The binder covers a mixed surface on a transposon-transfer assisting protein from Bacillota: a largely hydrophobic helical face, bordered by charged residues and by loops, including an acidic C-terminal tail. The binder is a nanobody, and all structures and binding effects described here come from computation, not experiment.

Target sequence: MRFTDDEWMLMMLYSPGTRTGLIAELQTMQKSLTGRDRNLRRWTASLLTKLAEMTDAEYGALDLYPDE

Starting nanobody: QVQLVESGGGSVQAGGSLRLSCAASGSSFIIAGAGWFRQAPGKEREGVAALFADAPSPYYANSVKGRFTVSLDNAKNTVYLQMNSLKPEDTALYYCAALLTDTDSGSSGKWDIYWGQGTQVTVSA

Computed backbone of the complex, before any changes:
């Protein structure tokens, strides 16, 4: 699974460490976006599609854990 | 237009330290989050560190955890990366990125991700 730099930035910012948690955070952020946020809306929709298509194991290999 | 400008790169011996800065140009911004990426020769760009302005826990790539610290100074619209215990494998072009909105453009409330041009870090053995 390949991610753009913008998608990777979003994952780094929003990931709580799990795929399903990241999906939930992105969906919450998506609700706050307006029509003016064209790039973010497009990137978030693309990223959500990619996250839905991958397994938790594939996600875990991405090493997207917040520092505890 | 908004521009991010990195500084603080340079050459250092292994075990040394560097502090990168990334300043957002313009008169008024709200920075929600920021991060650092790097690209070594022959490799794809990779994420290094990121944080939300109000989040409790920044992200770090495993390869830099415990050695690098990302921080954000909202008063100065500046993102920092403190790099300690540097290794030759940290050699790369380092880019900052920020999720922000420009409040002075007259179209406030438009959020976007902005990217810098990069600053070179070279760590010799």
């Amino acid at each position: 699974m390949r991610f753009t730099d913008d998608e990777w930035m979003l994952m780094m910012l929003y990931s709580p460490g799990t795929r399903t948690g990241l999906i939930a955070e992105l969906q919450t952020m998506q609700k706050s976006l307006t029509g003016r946020d064209r790039n973010l809306r497009r990137w978030t929709a693309s990223l959500l599609t990619k996250l839905a298509e991958m397994t938790d194991a594939e996600y875990g290999a991405l090493d997207l854990y917040p520092d505890e | 237009q908004v521009q991010l400008v990195e500084s603080g790169g340079g050459s250092v011996q292994a075990g040394g330290s560097l502090r990168l800065s990334c300043a957002a140009s313009g008169s008024s911004f709200i920075i929600a989050g920021a991060g650092w990426f790097r690209q070594a020769p022959g490799k794809e760009r990779e994420g290094v560190a990121a944080l939300f302005a109000d989040a409790p826990s920044p992200y770090y790539a495993n390869s830099v955890k415990g050695r690098f610290t990302v921080s954000l100074d909202n008063a100065k619209n500046t993102v920092y990366l403190q790099m300690n215990s540097l290794k030759p494998e940290d050699t790369a072009l380092y880019y900052c990125a920020a999720l922000l909105t420009d409040t002075d453009s007259g179209s406030s409330g438009k959020w976007d991700i902005y990217w810098g041009q990069g600053t070179q870090v070279t760590v010799s053995a």

Residues are numbered sequentially along each chain, not by an antibody scheme. Each mutant is built on, and compared with, the best design so far, called the reference.

With Ala34Leu in CDR1 and Ser107Trp and Lys110His in CDR3, the binder is predicted to grip the target less well. Leu34 only grazes the target's Met9 and Leu13, as alanine does, while Trp107 and His110 both rest against its Arg36. Elsewhere, binder residues Pro58 and Tyr60 lose contact with the target's Asp67. No single change can be blamed, and none is kept.

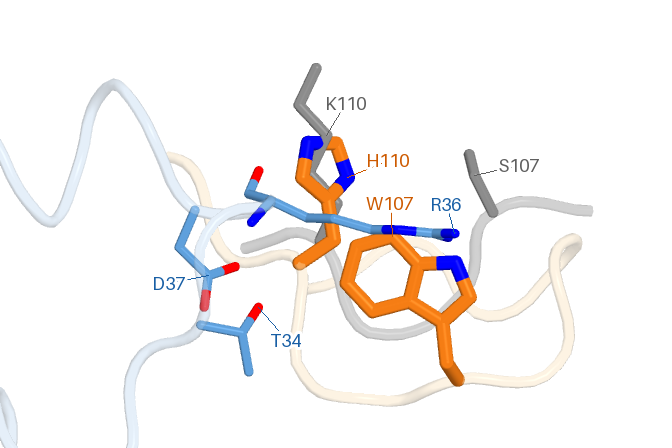
Lys110His and Ser107Trp beside target Thr34, Arg36 and Asp37, with old side chains gray, new ones orange and target residues blue. In every panel, a dashed line is a polar contact in that particular model; a bond that most other predictions lack is treated as absent in the text.

For Tyr59Leu in CDR2, the computed verdict is a severely impaired binder. The tyrosine lies against the target's Met12 and Leu64, whereas the leucine meets its Leu13 and Tyr14 in a different pose. The aromatic ring may help fix how the nanobody sits.

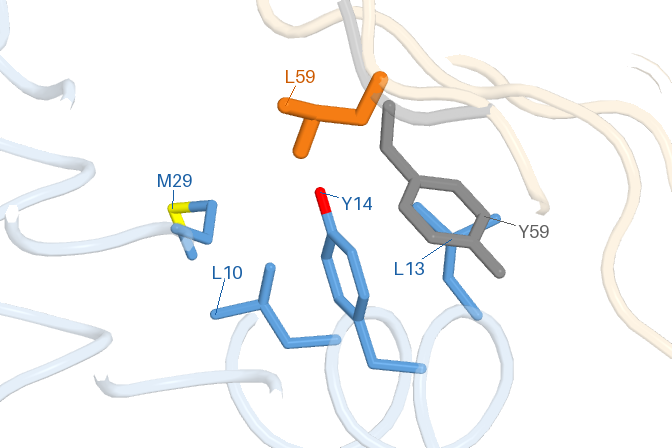
Tyr59Leu near target Leu10, Leu13, Tyr14 and Met29, with the old binder laid onto the new pose.

The predicted effect of Tyr59Ser is a reduction in binding. Serine is too short to replace the ring and only brushes the target's Met12 and Tyr65. The binder's Glu44 loses its salt bridge to target Arg2, and its Asn62 loses side-chain contact with target Asp63, which now lies near the like-charged binder Glu46. Tyrosine stays.

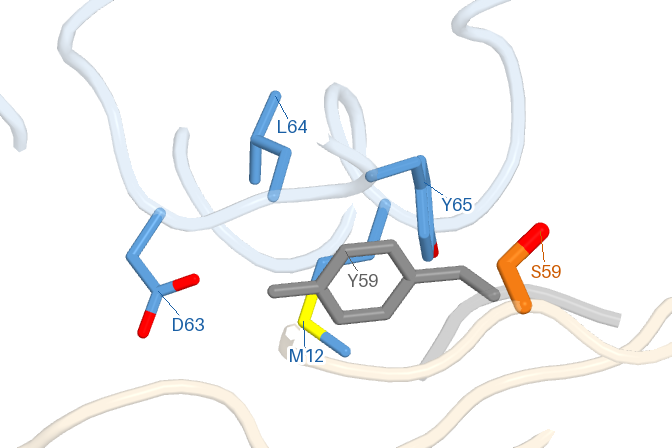
Tyr59Ser with target Met12, Asp63, Leu64 and Tyr65.

Ser105Pro in CDR3 improves predicted binding. Neither residue touches the target steadily, and the binder's Pro58 and Tyr60 even lose their contacts with target Asp67, so the contacts do not explain the gain. Proline may stiffen the loop in a useful shape. This mutant becomes the reference.

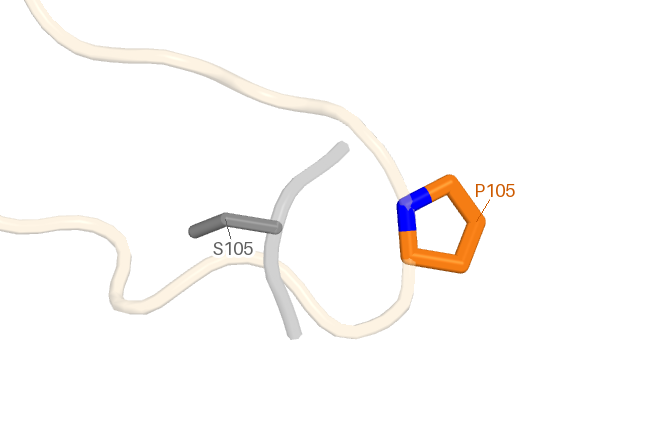
Ser105Pro, with the old binder laid onto the new pose and no target residue close enough to draw.

Against the reference, Ile113Leu in CDR3 is predicted to leave a far poorer binder. Both isomers nestle among the target's Asp6, Met9, Leu10 and Trp43, but binder Ser108 loses its backbone hydrogen bond to target Arg36. Moving the side-chain branch away from the backbone may alter the fit and unsettle the loop. Isoleucine stays.

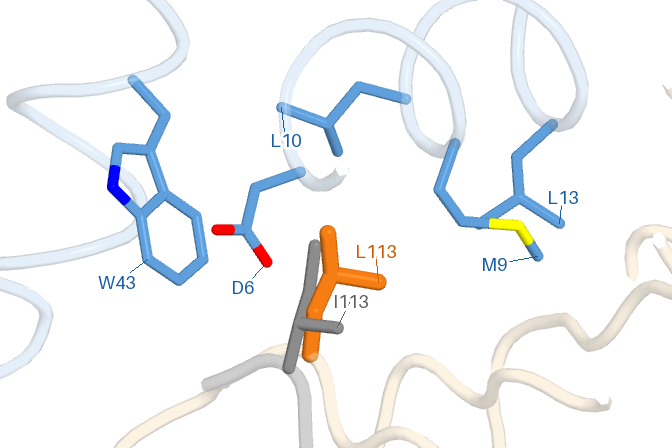
Ile113Leu among target Asp6, Met9, Leu10, Leu13 and Trp43.

With Phe52Trp in CDR2 and Ser108Gly and Gly109Ser in CDR3, the modelled grip is better. Phenylalanine leans on the target's Tyr14; the larger tryptophan also covers its Leu13 and hydrogen-bonds to that residue's backbone, using a ring NH that phenylalanine lacks. Gly108 keeps the backbone bond to target Arg36, Ser109 adds another, and binder Arg45 settles against target Asp5. Credit cannot be divided among the changes, and all enter the reference.

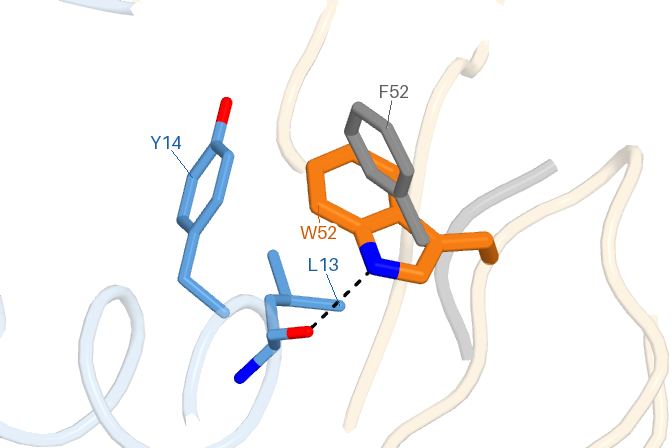
Phe52Trp with target Leu13 and Tyr14.

For Pro58Val in CDR2, the computed verdict is an improved binder. Both residues make a backbone-to-backbone hydrogen bond with the target's Asp67, so no new contact accounts for this. Valine favors extended backbones and may pair more comfortably with the target's tail. It joins the reference.

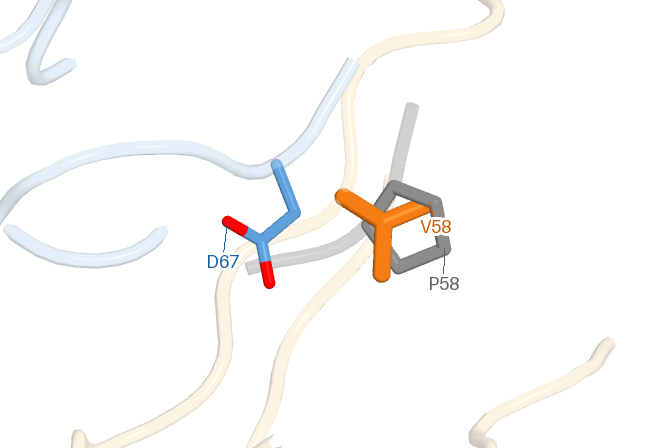
Pro58Val beside target Asp67.

The predicted effect of Ile113Leu on this newer reference is a reduction in binding. Leucine keeps the target's Asp6, Met9 and Trp43 but loses its Leu10. The side chains are the same size, so shape again seems to matter, and isoleucine is retained.

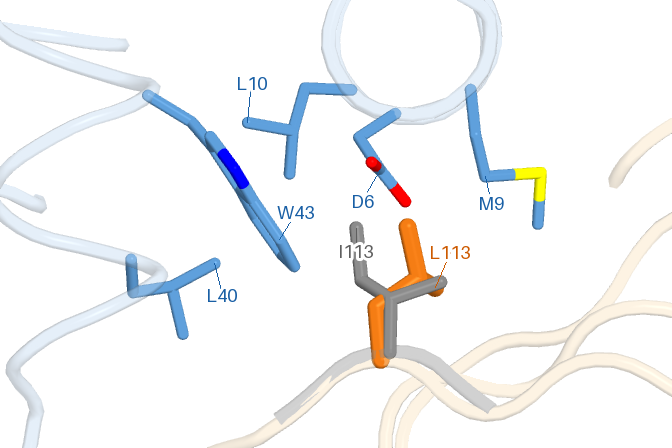
Ile113Leu with target Asp6, Met9, Leu10, Leu40 and Trp43.

Tyr59Gln impairs predicted binding. In this reference, tyrosine both covers the target's Met12 and Leu64 and hydrogen-bonds to its Asp63 backbone; glutamine rests on its Tyr65 instead. As with serine, binder Asn62 loses its side-chain hold on target Asp63, and binder Glu46 comes near that like charge. Neither a polar nor an aliphatic substitute appears to replace the ring, which stays.

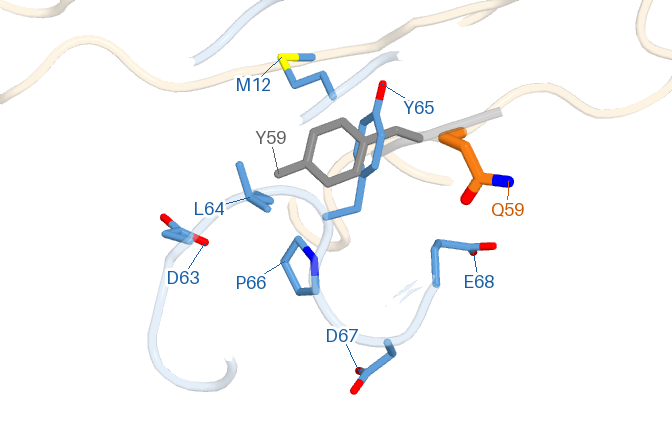
Tyr59Gln with target Met12 and the stretch from Asp63 to Glu68.

Against the reference, Lys110Thr in CDR3 is predicted to leave binding essentially unchanged. Lysine lies along the target's Arg36, while the shorter threonine only skims Arg36 and Asp37. That packing seems to contribute little, and the reference stands.

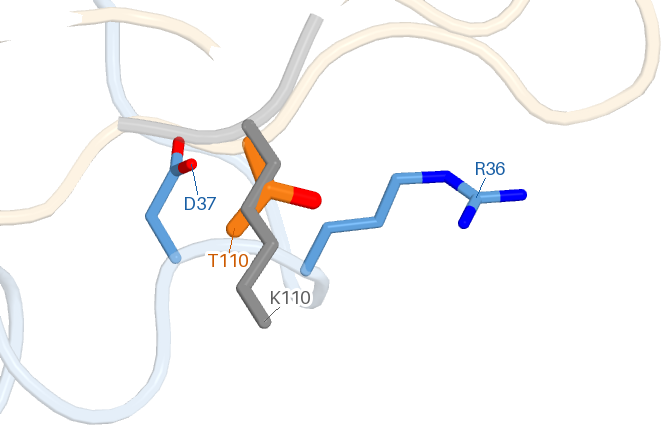
Lys110Thr near target Arg36 and Asp37.

With Pro56Ser in CDR2 and Trp111Ala and Ile113Leu in CDR3, the modelled grip is worse. Ser56 gives up a glancing contact with the target's Asp67 and Glu68. Ala111 keeps the backbone bond to target Asp37 but loses the ring's packing on Asp37 and Leu40, while Leu113 keeps isoleucine's neighbors. The salt bridge from binder Lys65 to target Asp67 also goes, as does the contact of binder Leu99 with target Leu13. Ile113Leu is unfavorable alone, so the cost of the other changes is unknown; none is kept.

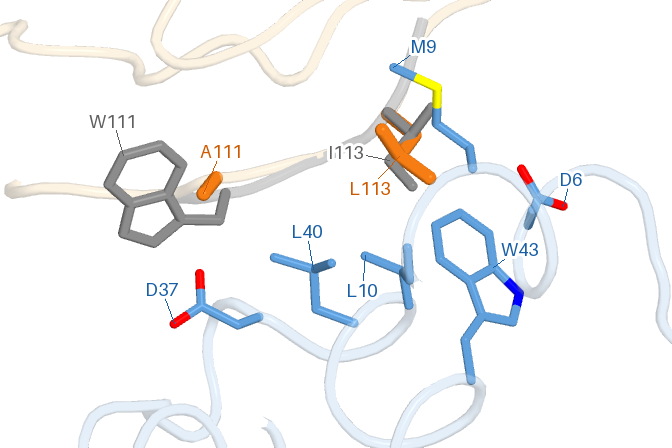
Ile113Leu and Trp111Ala with target Asp6, Met9, Leu10, Asp37, Leu40 and Trp43.

For Ser107Leu, the computed verdict is an equivalent binder. Either residue hydrogen-bonds to the target's Arg36 through its backbone, which probably explains why the side chain matters little. Serine remains.

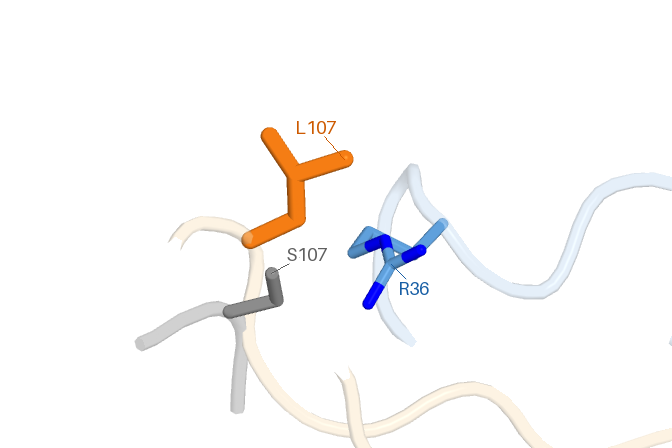
Ser107Leu beside target Arg36.

The predicted effect of Ser57Gly in CDR2 is neutral. Serine grazes the target's Pro66, and glycine grazes its Asp67 and Glu68. There seems little to lose here, and the change is not adopted.

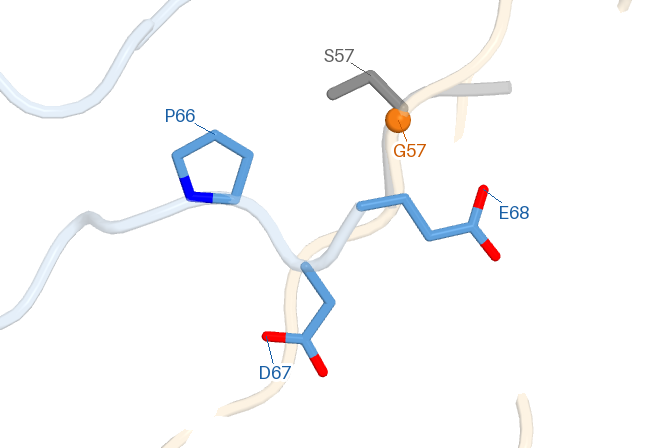
Ser57Gly near target Pro66, Asp67 and Glu68.

The CDR3 combination of Gly106Tyr, Lys110Thr and Ile113Leu impairs predicted binding. Position 106 makes no lasting target contact either way, Thr110 rests on the target's Arg36 as lysine does, and Leu113 loses the target's Leu10. Binder Ser107 gains a side-chain hydrogen bond to target Arg36, but binder Trp111 stops packing against target Asp37. The single mutants make Ile113Leu the likeliest cause, although Gly106Tyr is not tested alone. The reference stands.

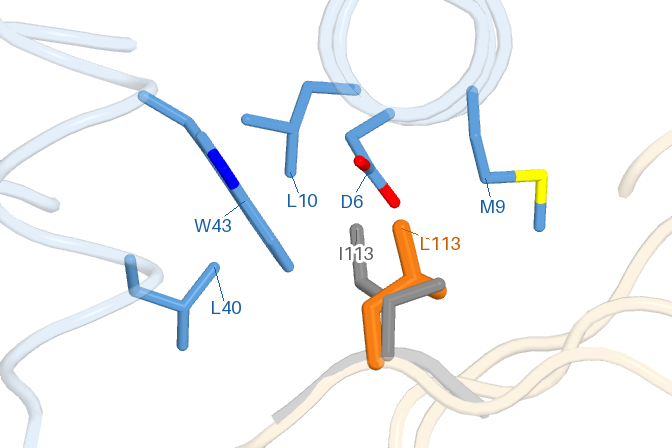
Ile113Leu among target Asp6, Met9, Leu10, Leu40 and Trp43.

Against the reference, Asp102Glu in CDR3 is predicted to leave binding about the same. The side chain grows but keeps its charge, and neither version holds a steady contact with the target. Aspartate remains.

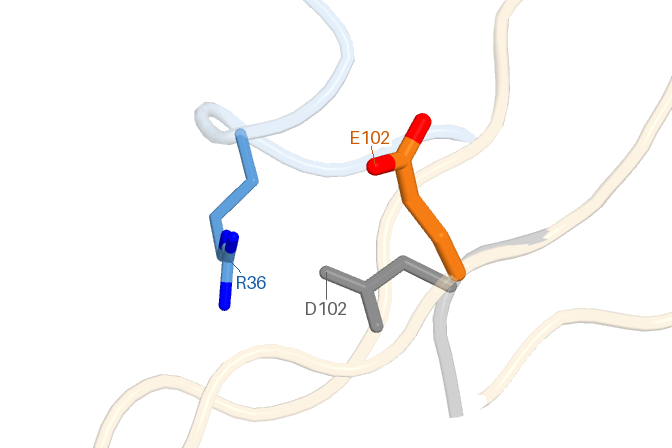
Asp102Glu with target Arg36.

With Ser107Arg, the modelled grip is much the same. Arginine loses serine's backbone bond to the target's Arg36 and finds no stable partner. That bond appears dispensable, perhaps because neighboring binder residues also hold Arg36. Serine is retained.

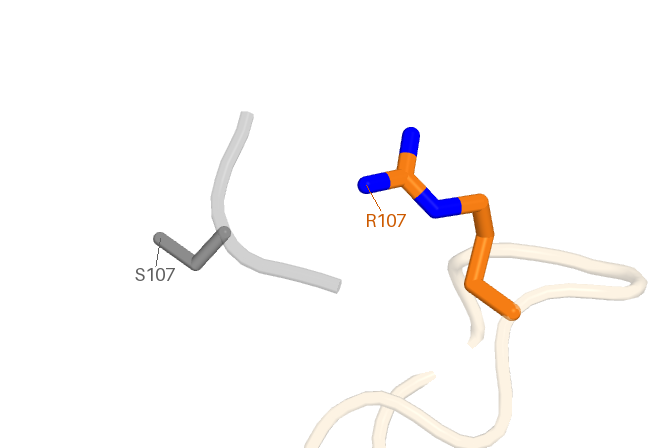
Ser107Arg, with the old binder laid onto the new pose and no target residue close enough to draw.

For Leu99Ile in CDR3, the computed verdict is an impaired binder. Leucine spans the target's Leu13 and Leu40, whereas isoleucine reaches only Leu13. Leucine's branch lies farther from the backbone, which probably helps it bridge them, and it stays.

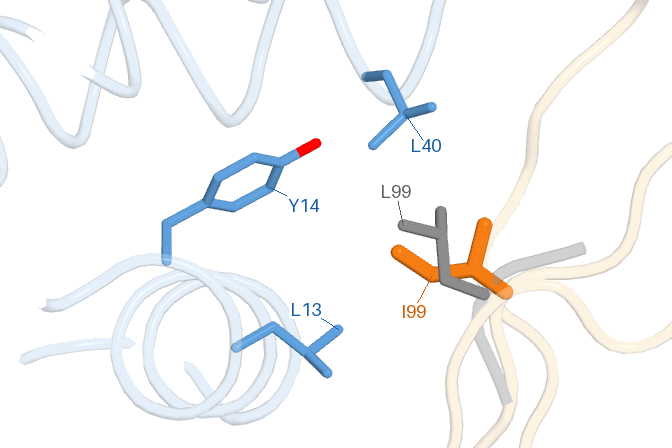
Leu99Ile with target Leu13, Tyr14 and Leu40.

The predicted effect of Lys110Gln is neutral. Like threonine, glutamine trades lysine's packing on the target's Arg36 for a light touch on Arg36 and Asp37. The positive charge seems unnecessary, but removing it gains nothing, so lysine remains.

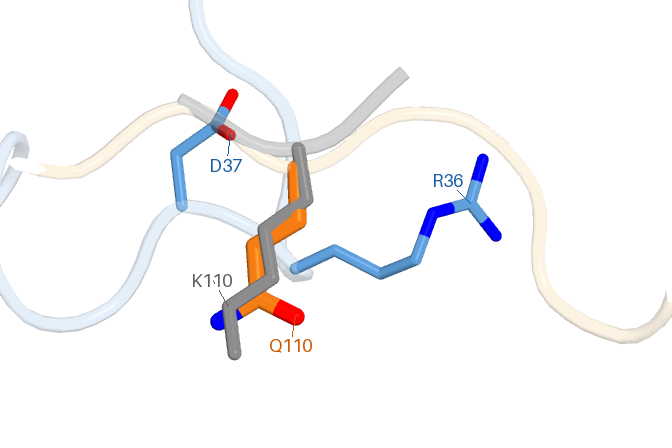
Lys110Gln near target Arg36 and Asp37.

Ala50Val in CDR2 impairs predicted binding. Valine keeps alanine's contacts with the target's Met12 and Leu13 and adds its Met9, but binder Asn62 stops packing against target Asp63. The extra bulk may crowd an already filled space and shift the neighboring contacts. Alanine stays.

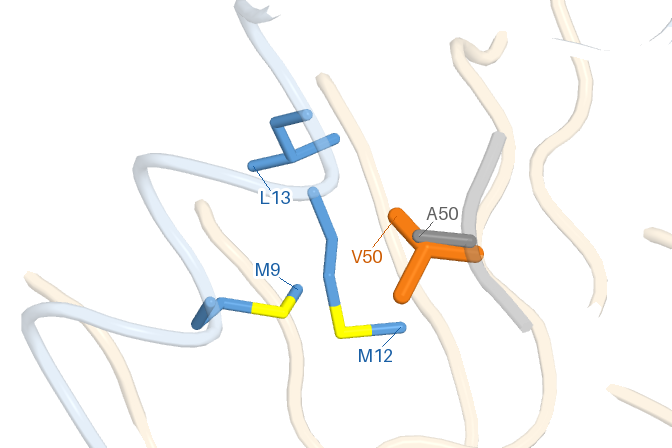
Ala50Val against target Met9, Met12 and Leu13.

The best design overall carries Phe52Trp, Pro58Val, Ser105Pro, Ser108Gly and Gly109Ser. It is predicted to bind far better than the starting nanobody, with a confidently modelled interface.

Final nanobody: QVQLVESGGGSVQAGGSLRLSCAASGSSFIIAGAGWFRQAPGKEREGVAALWADAPSVYYANSVKGRFTVSLDNAKNTVYLQMNSLKPEDTALYYCAALLTDTDPGSGSKWDIYWGQGTQVTVSA

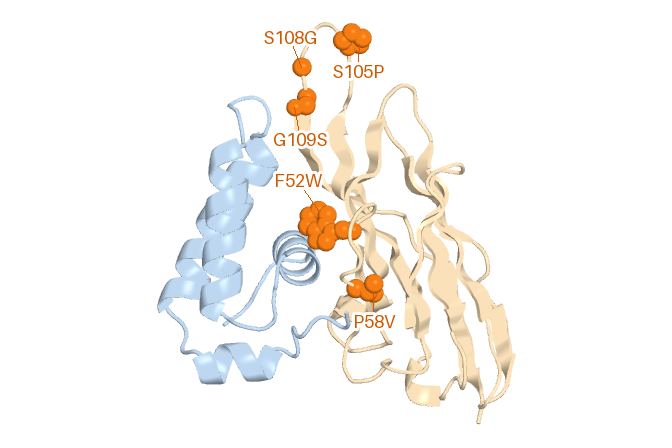
The final complex, with the target pale blue, the binder pale orange and side chains that differ from the start as orange spheres.

The predictions favor closely shaped hydrophobic side chains over the target's Met9, Leu10, Met12, Leu13, Leu40 and Trp43. On the binder, that means isoleucine at 113, leucine at 99, a small alanine at 50 and tyrosine at 59, which links the helical face to the tail. Phe37, Ala97, Trp111 and Trp115 also cover this face, and Trp52 suits the target's Leu13 and Tyr14, though none is tested in isolation.

At the edges, the models favor backbone hydrogen bonds, from binder residues 107 to 111 toward the target's Arg36 and Asp37, and from Val58 to its Asp67. Proline at 105 helps without touching the target. Binder Glu44, Arg45 and Lys65 form salt bridges with target Arg2, Asp5 and Asp67 respectively, and binder Asn62 holds target Asp63. Binder positions 57, 102, 107 and 110 tolerate the single changes tried without predicted gain. The predictions argue against swapping leucine and isoleucine at 99 or 113, adding bulk at 50, or giving up the ring at 59.